Interviewer: A lone phenylalanine sits among arginines where two helices meet a loop on our target, a DUF2231 domain-containing protein from Lujinxingia vulgaris.

The target is: MTTRLHVLHPMLVHMPLALMPVAVGADVLGRFSGRRGLCELGRRSMWLAAAGAVVSSLSGLVAQEAVDLEGDEARAKLTTHRNLNLGLTAAAVMMAGWRGKMKAPSAGYLLSGLGGLVGLFYTAWLGGELVYRHGAGVERAGGVRKEKSPELLTKNARRVMEAGRANIKEGAKHTVEEFQEGEVAPSLRWNTPMPPS

The starting antibody Fv is: VH: QVQLVESGGVVVQPGGSLRLSCAASGFTIGDAVMHWVRQAPGKGLEWVSLILRFVDIAHYSDSVKGRFTISRDNSKNSLYLQMNSLRTEDTALYYCAKLGDYDSPEDALYAWGQGTLVTVSS VL: QSVLTQPPSASGTPGQRVTISCSGSSADFAGYDINWYQHLPGTAPKLLIYSNSNRPSGVPDRFSGSKSGTSASLAISGLQSEDEADYYCAASDITGAVVFGGGTKLTVL

Predicted structure:
């Protein structure tokens, strides 16, 4: 069994999931203890977490176009998961830049980081729901559009690159279109049908 | 310029109580990790206590835990050491000291006061 | 709790080089950064060396520090009569609690 292109996203999300708690935790401890090493760990870990989040979001757009979902609930969770991840990625990049300008973390930075962790763990839960409840990206559940997710083999290198580029372009287009239609976080609209465009 | 001035050291009987003060200038005491360090006659330096930045969370050496309380008053820019149940082995010169920040030596006590003498005797 | 061991005394003649050792009694010593303090009787202690080998501004470069394995050293080159003092090595744990060595009385002959 060979790995397909869409599997890169779940492989890559471990970076921000692990590094963000380290970054925020180290900065909390460093702010109160005055330990310079903890503050430096927090600063550097936030940059790595932001870089991982960017890579994870790009791979997430690639994976989005290769998943085959049925039902309004699954599509609502996907839209919410994608948009929340993109927002959290933008916030992480801004926080990494903000943190880079300070020697020790401010209280406002830390509150933002703690809020970001809550959002991060919620979107991780949505990703789990997509896979385990709805079969997103699971071949045995019919959750893969294989033509959009070629196998990662050397003989497929051109097809993998073309699929990746195409999926990013289409993922961005769908994201913008759904945003313009008012679909920002549809899974948080309890028992409310999605509005038309 | 950072300056620390201790006061309140006197002669006191065993079992008695005493509060030491440390007046700080050149920095905001609530923004610094502050320490008390003592030196008994003929002995070396012994760490006593610390208080964290921004919060009143403190740590104590085992020799004073439960008897001493470190505190500060940000409005007076002052650090305190409340000493209860004093013993003759608490006789020492007590210093307050400031932990370095990003503009000073890291993880080191870079600013010290001149000390205040506490004598515990009958 | 870690114990830092220093010789109780050291001596040297003006212009010579003197070293003062500091060793730990636990396997943790390799992970600690060592600070050095000078204490002249009747004055406040003064930081000489932090993070094993760094000098704060205002400390002459004839003072140097090093650390290797389970041992740290303070070196004083070009020894002067005003260097006669007590010298303490120190380390901090994760909570910020400080452990001082027993101190070394340096005599300048």
């Amino acid at each position: 069994m060979t790995t397909r292109l869409h599997v890169l996203h779940p492989m890559l999300v471990h970076m921000p999931l692990a590094l963000m708690p380290v970054a925020v935790g180290a900065d909390v401890l460093g702010r109160f203890s005055g330990r310079r090493g903890l503050c430096e760990l927090g600063r550097r870990s936030m940059w790595l977490a932001a870089a991982g989040a960017v890579v994870s979001s790009l791979s997430g757009l690639v994976a989005q176009e290769a998943v085959d979902l049925e039902g309004d609930e699954a599509r609502a969770k996907l839209t919410t998961h994608r948009n929340l991840n993109l927002g959290l990625t933008a916030a992480a990049v801004m926080m990494a830049g903000w943190r880079g300008k300070m020697k020790a973390p401010s209280a406002g930075y830390l509150l933002s980081g703690l809020g970001g962790l809550v959002g991060l763990f919620y979107t991780a839960w949505l990703g789990g729901e997509l896979v385990y409840r709805h079969g997103a990206g699971v071949e045995r559940a019919g959750g893969v559009r294989k033509e959009k997710s070629p196998e990662l083999l050397t003989k497929n290198a051109r097809r993998v690159m073309e699929a990746g580029r195409a999926n990013i372009k289409e993922g961005a287009k769908h994201t913008v279109e759904e945003f313009q239609e008012g679909e920002v976080a549809p899974s948080l609209r309890w028992n409310t049908p999605m509005p038309p465009s | 310029q950072v300056q620390l001035v201790e006061s309140g050291g006197v002669v006191v009987q065993p079992g008695g109580s005493l509060r030491l003060s440390c007046a700080a200038s050149g920095f905001t005491i609530g923004d610094a990790v502050m320490h008390w360090v003592r030196q008994a006659p003929g002995k070396g330096l012994e760490w006593v206590s610390l208080i964290l930045r921004f919060v009143d969370i403190a740590h104590y050496s085992d020799s004073v835990k439960g008897r001493f309380t470190i505190s500060r008053d940000n409005s007076k820019n002052s650090l305190y050491l409340q000493m209860n149940s004093l013993r003759t082995e608490d006789t020492a010169l007590y210093y307050c000291a400031k932990l370095g920040d990003y503009d000073s030596p890291e993880d080191a006590l870079y600013a010290w006061g001149q000390g205040t003498l506490v004598t515990v005797s009958s | 709790q870690s114990v830092l061991t220093q010789p109780p005394s050291a001596s040297g003649t003006p212009g010579q080089r003197v070293t003062i050792s500091c060793s730990g009694s636990s396997a943790d010593f390799a992970g600690y950064d060592i600070n050095w303090y000078q204490h002249l009787p009747g004055t406040a202690p003064k930081l000489l060396i932090y993070s094993n080998s760094n000098r704060p501004s205002g400390v002459p470069d004839r003072f140097s520090g090093s650390k290797s394995g389970t041992s740290a050293s303070l070196a004083i080159s070009g020894l002067q009569s005003e260097d006669e003092a007590d010298y303490y090595c120190a380390a901090s744990d994760i909570t910020g609690a400080v452990v001082f060595g027993g101190g070394t009385k340096l005599t300048v002959l």

What are we judging?

Designer: Every structure and outcome here is a computational prediction, and none comes from an assay. Numbering is sequential along each chain. Heavy-chain CDR-H2 meets that phenylalanine, target F32, while CDR-H3 and light-chain CDR-L3 meet target R35, with CDR-H3 also reaching R36 and K103.

Interviewer: Light-chain T95 and A97, in CDR-L3, make no steady target contact. After T95I and A97V, does the antibody bind more or less avidly?

Designer: More avidly, the prediction suggests, so this becomes the parent sequence. I95 grazes target S33 and R35, V97 makes no steady contact, and heavy-chain D103 loses its salt bridge to target K103. These contacts hardly explain the gain.

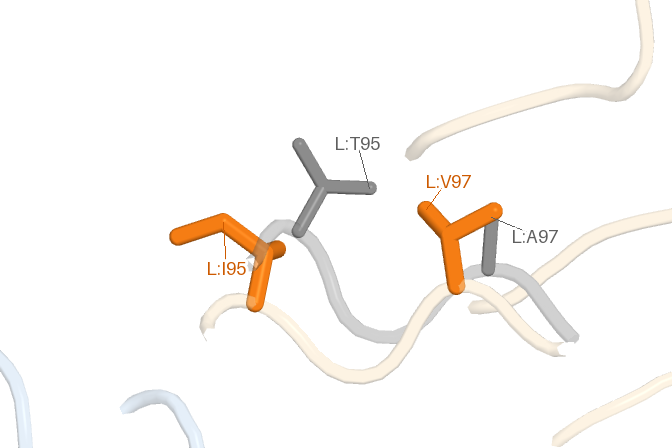
Light-chain T95I and A97V, with old side chains gray and new ones orange; target residues, blue elsewhere, are too distant to draw. Throughout, dashed lines are the polar contacts of just the one model drawn; the discussion ignores those that don't recur across predictions.

Interviewer: Heavy-chain L52 rests against target F32 and S33, and light-chain G96 brushes target R35. Evaluate the effect of L52P with G96P.

Designer: Predicted affinity decreases sharply, and no reliable binding arrangement emerges. Proline restricts the backbone, so either mutation might distort its loop.

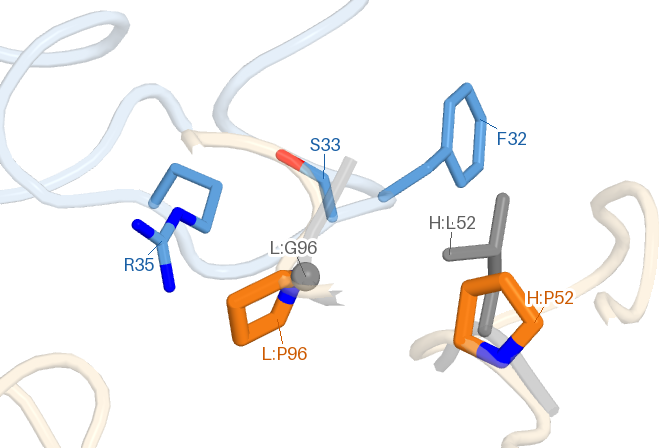
Heavy-chain L52P and light-chain G96P, overlaid on the earlier pose, with target F32, S33 and R35.

Interviewer: Heavy-chain F54 lies against target R31 and F32. If I introduce F54G, again with light-chain G96P, does binding go down?

Designer: Yes, predicted binding drops steeply, and the antibody finds no convincing placement. Removing the ring could matter, but both variants contain G96P, which might alone be responsible.

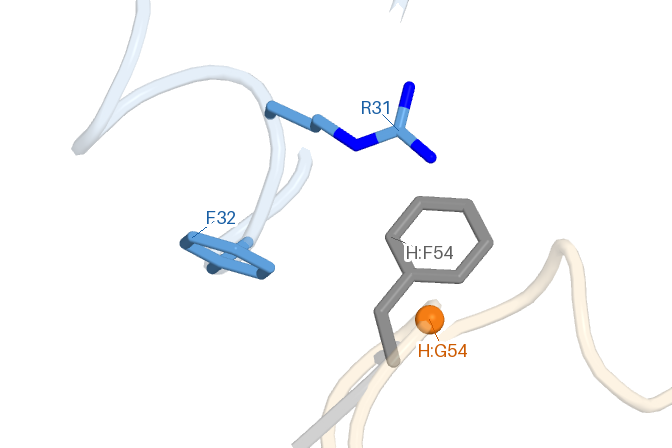
Heavy-chain F54G beside target R31 and F32.

Interviewer: In CDR-H3, heavy-chain D101 makes a backbone hydrogen bond to target R36, and E106 leans on that arginine. How avidly does a variant with D101E and E106P bind?

Designer: More avidly in the model, and both mutations enter the parent sequence. E101 loses steady contact, P106 still meets R36, and heavy-chain D103 regains its salt bridge to target K103. Proline may steady the loop, though neither mutation is isolated.

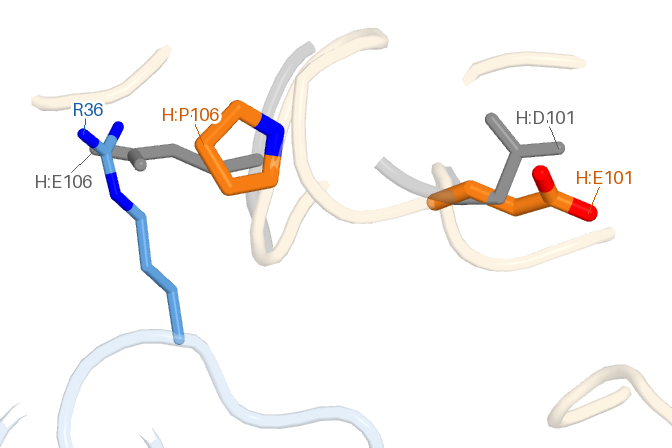
Heavy-chain D101E and E106P beside target R36.

Interviewer: Heavy-chain R53 hydrogen-bonds to the target backbone at R31 and F32 and lies against F32. Evaluate R53Q together with heavy-chain P106D, at the R36 contact.

Designer: Computed affinity falls heavily, with no dependable pose. Glutamine may lack arginine's reach, or aspartate may loosen CDR-H3.

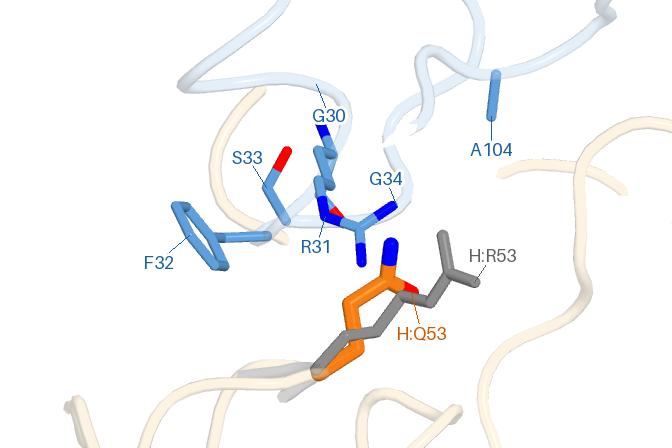
Heavy-chain R53Q, overlaid on the earlier pose, with target G30 through G34 and A104.

Interviewer: Light-chain S92 hydrogen-bonds to target R35. If I introduce S92F, plus heavy-chain F54Y at the R31 and F32 contact, does binding go down?

Designer: No, predicted binding holds about steady, and the parent sequence stays. Y54 keeps both contacts, suggesting either ring fits. F92 lies against R35 and makes a backbone hydrogen bond to it. Heavy-chain D107 gains contact with target R36, while R53 loses its bond to R31.

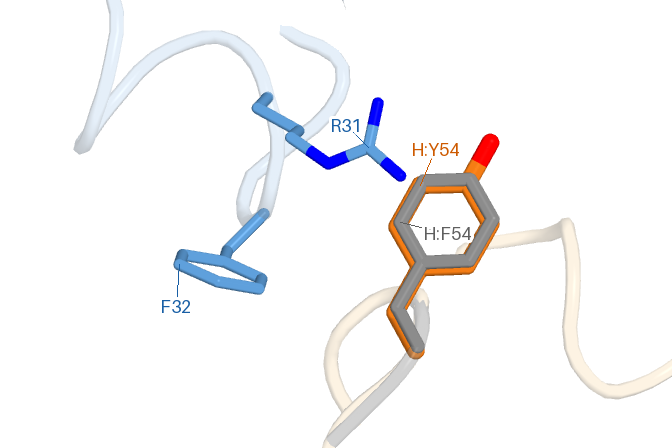
Heavy-chain F54Y beside target R31 and F32.

Interviewer: Heavy-chain Y102 touches target R36, C39 and K103 and hydrogen-bonds to E40, while heavy-chain D103 pairs with that lysine. After Y102R and D103P, is binding more or less avid?

Designer: Far less avid, the model suggests. The pose changes, and neither new residue keeps steady contact. Adding positive charge and removing negative charge probably suits this basic patch poorly.

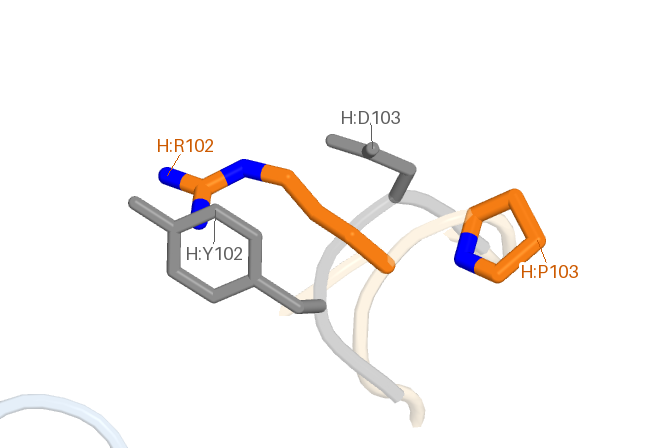
Heavy-chain Y102R and D103P, with the old binder overlaid on the new pose and no target residue near enough to draw.

Interviewer: Heavy-chain R53 and F54 both engage target R31 and F32. Evaluate R53H with F54L.

Designer: Predicted affinity decreases greatly, and no pose is trustworthy. Shortening one side chain and removing the other's ring may undo the fit around F32.

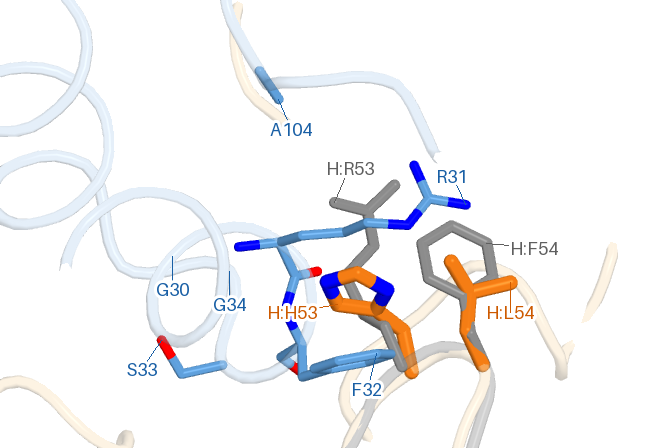
Heavy-chain R53H and F54L, overlaid on the earlier pose, with target G30 through G34 and A104.

Interviewer: If I introduce heavy-chain R53K at that same spot, with D103G at the salt bridge to target K103, does binding go down?

Designer: Yes, it drops a long way in the prediction. K53 keeps the backbone bond and packing with target F32 but misses R31, and G103 makes no steady contact. Each interaction has disappeared before without such a penalty, so their joint loss may matter, or something the contacts miss.

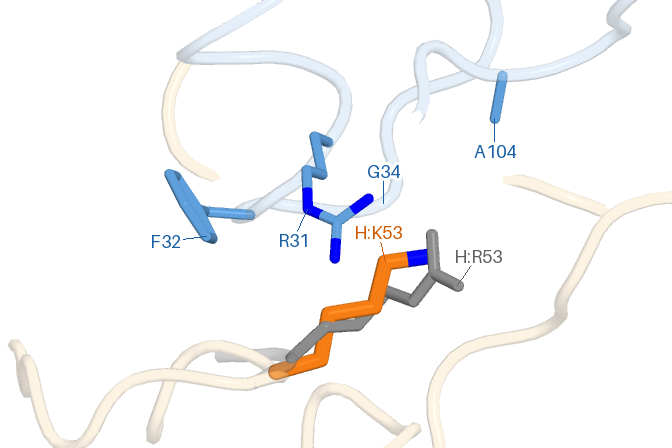
Heavy-chain R53K near target R31, F32, G34 and A104.

Interviewer: Heavy-chain L52 touches target F32 and S33, while P105 in CDR-H3 has no steady partner. How avidly does the antibody bind after L52F and P105Y?

Designer: More avidly, by prediction, making this the parent sequence. F52 meets the same residues, perhaps covering them more fully. Y105 has no steady partner either, but could contribute through loop shape.

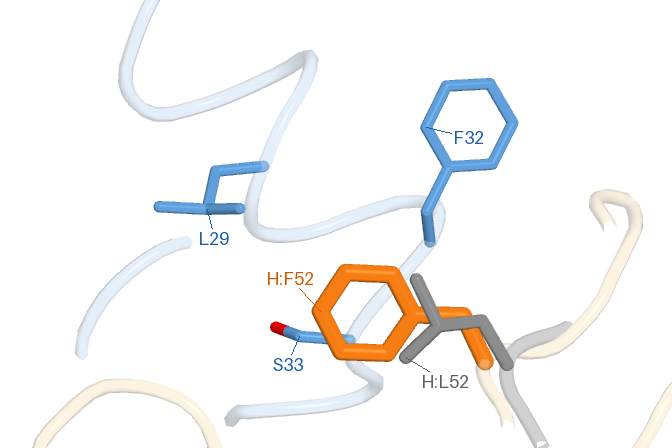
Heavy-chain L52F near target L29, F32 and S33.

Interviewer: Evaluate heavy-chain Y102I, where tyrosine spans target R36, C39, E40 and K103, with light-chain D93Y, where aspartate makes a backbone hydrogen bond to target R35.

Designer: There is no discernible effect on predicted affinity, so neither carries forward. I102 loses the E40 bond, keeps the packing and adds target G34. Y93 retains its bond, and light-chain S92 and I94 gain backbone bonds to R35. Hydrophobic bulk may suffice at heavy-chain 102, unless those gains mask a cost.

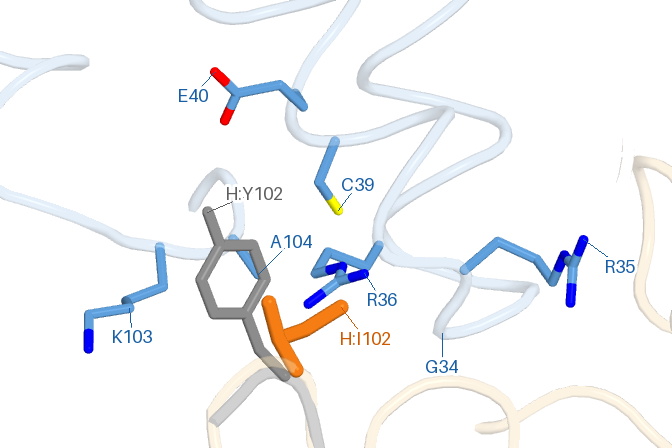
Heavy-chain Y102I among target G34, R35, R36, C39, E40, K103 and A104.

Interviewer: Heavy-chain F52 covers target F32 and S33, and L99 in CDR-H3 touches target G34. If I introduce F52L and L99F, does binding go down?

Designer: Yes, modelled binding drops sharply. L52 keeps both contacts, F99 shifts to target R35, and light-chain I94 gains a backbone bond to R35. Leucine served at 52 earlier, so crowding by F99 is plausible, though unproven.

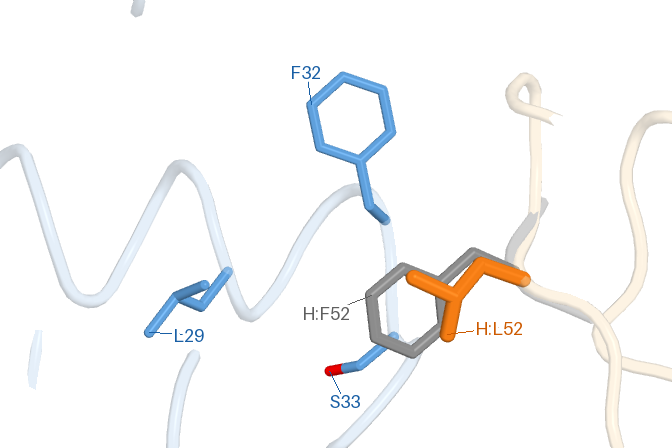
Heavy-chain F52L near target L29, F32 and S33.

Interviewer: Heavy-chain D107 lies against target R35, forms a salt bridge with it and hydrogen-bonds to the R36 backbone. After D107G, with heavy-chain F54E beside target R31 and F32, is binding more or less avid?

Designer: Much less avid, the prediction indicates. E54 forms a salt bridge with R31 and still touches F32, while heavy-chain R53 trades its R31 bond for packing. G107 only skims R35. The new charge pair apparently cannot repay the combined losses.

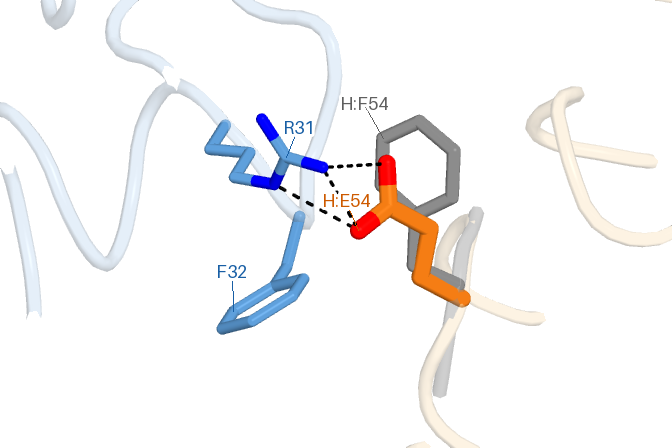
Heavy-chain F54E beside target R31 and F32.

Interviewer: Heavy-chain V33, in CDR-H1, rests on target S33, and light-chain I95 grazes target S33 and R35. Evaluate V33T with I95T.

Designer: Expected affinity decreases markedly, leaving no credible pose. Both mutations add polarity near target S33. The starting antibody docks with T95, so I suspect V33T or the combination.

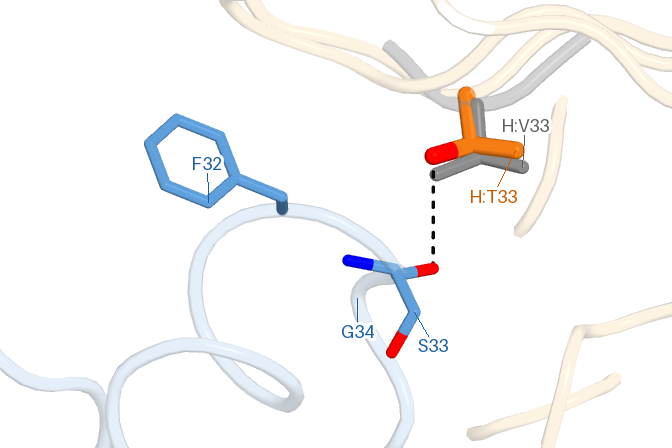
Heavy-chain V33T near target F32, S33 and G34.

Interviewer: If I introduce heavy-chain Y102E, at the contact with target R36, C39, E40 and K103, and D107Y, at the R35 salt bridge, does binding go down?

Designer: Yes, computed binding falls steeply. E102 touches only target A104. Y107 lies along target G34 to R36 and hydrogen-bonds to the R36 and G37 backbone, but cannot form a salt bridge. Heavy-chain L99 and P106 lose their contacts too, suggesting CDR-H3 sits differently.

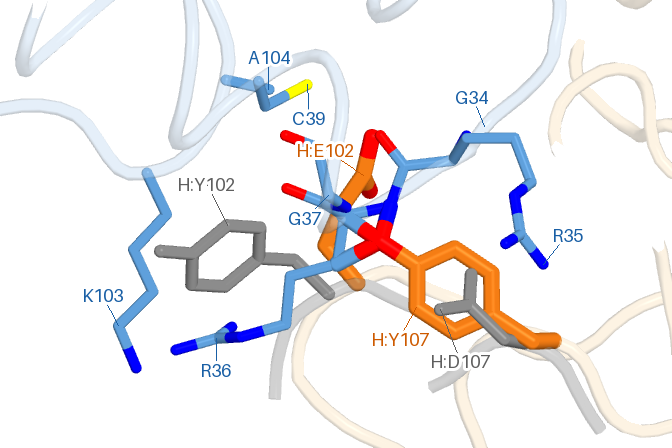
Heavy-chain Y102E and D107Y among target G34 through G37, C39, K103 and A104.

Interviewer: Which design comes out best overall?

Designer: The one with heavy-chain L52F, D101E, P105Y and E106P and light-chain T95I and A97V. It is predicted to bind far better than the start, with moderate confidence in the interface.

Its sequence is: VH: QVQLVESGGVVVQPGGSLRLSCAASGFTIGDAVMHWVRQAPGKGLEWVSLIFRFVDIAHYSDSVKGRFTISRDNSKNSLYLQMNSLRTEDTALYYCAKLGEYDSYPDALYAWGQGTLVTVSS VL: QSVLTQPPSASGTPGQRVTISCSGSSADFAGYDINWYQHLPGTAPKLLIYSNSNRPSGVPDRFSGSKSGTSASLAISGLQSEDEADYYCAASDIIGVVVFGGGTKLTVL

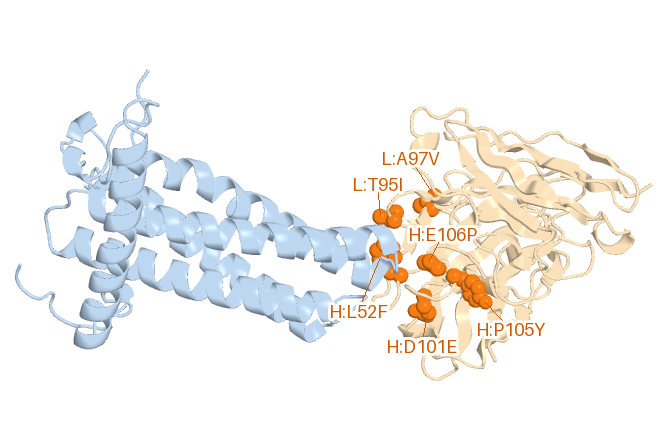
The final complex, with target pale blue, binder pale orange and mutated side chains as orange spheres.

Interviewer: What does this target want from a binder?

Designer: Since mutations come in pairs, individual preferences are inferences. Around target R31 to S33, the predictions favor heavy-chain V33, F52, R53 and an aromatic ring at 54, with V55 completing the packing. Along target G34 to E40 and K103, they favor heavy-chain L99, tyrosine or isoleucine at 102, P106, and aspartates at 103 and 107 to meet target K103 and R35. Light-chain CDR-L3 adds backbone bonding to R35 and tolerates aromatics at 92 and 93. The predictions argue against charge at heavy-chain 102, replacing R53 or D107, added polarity near target S33, and proline at heavy-chain 52 or light-chain 96.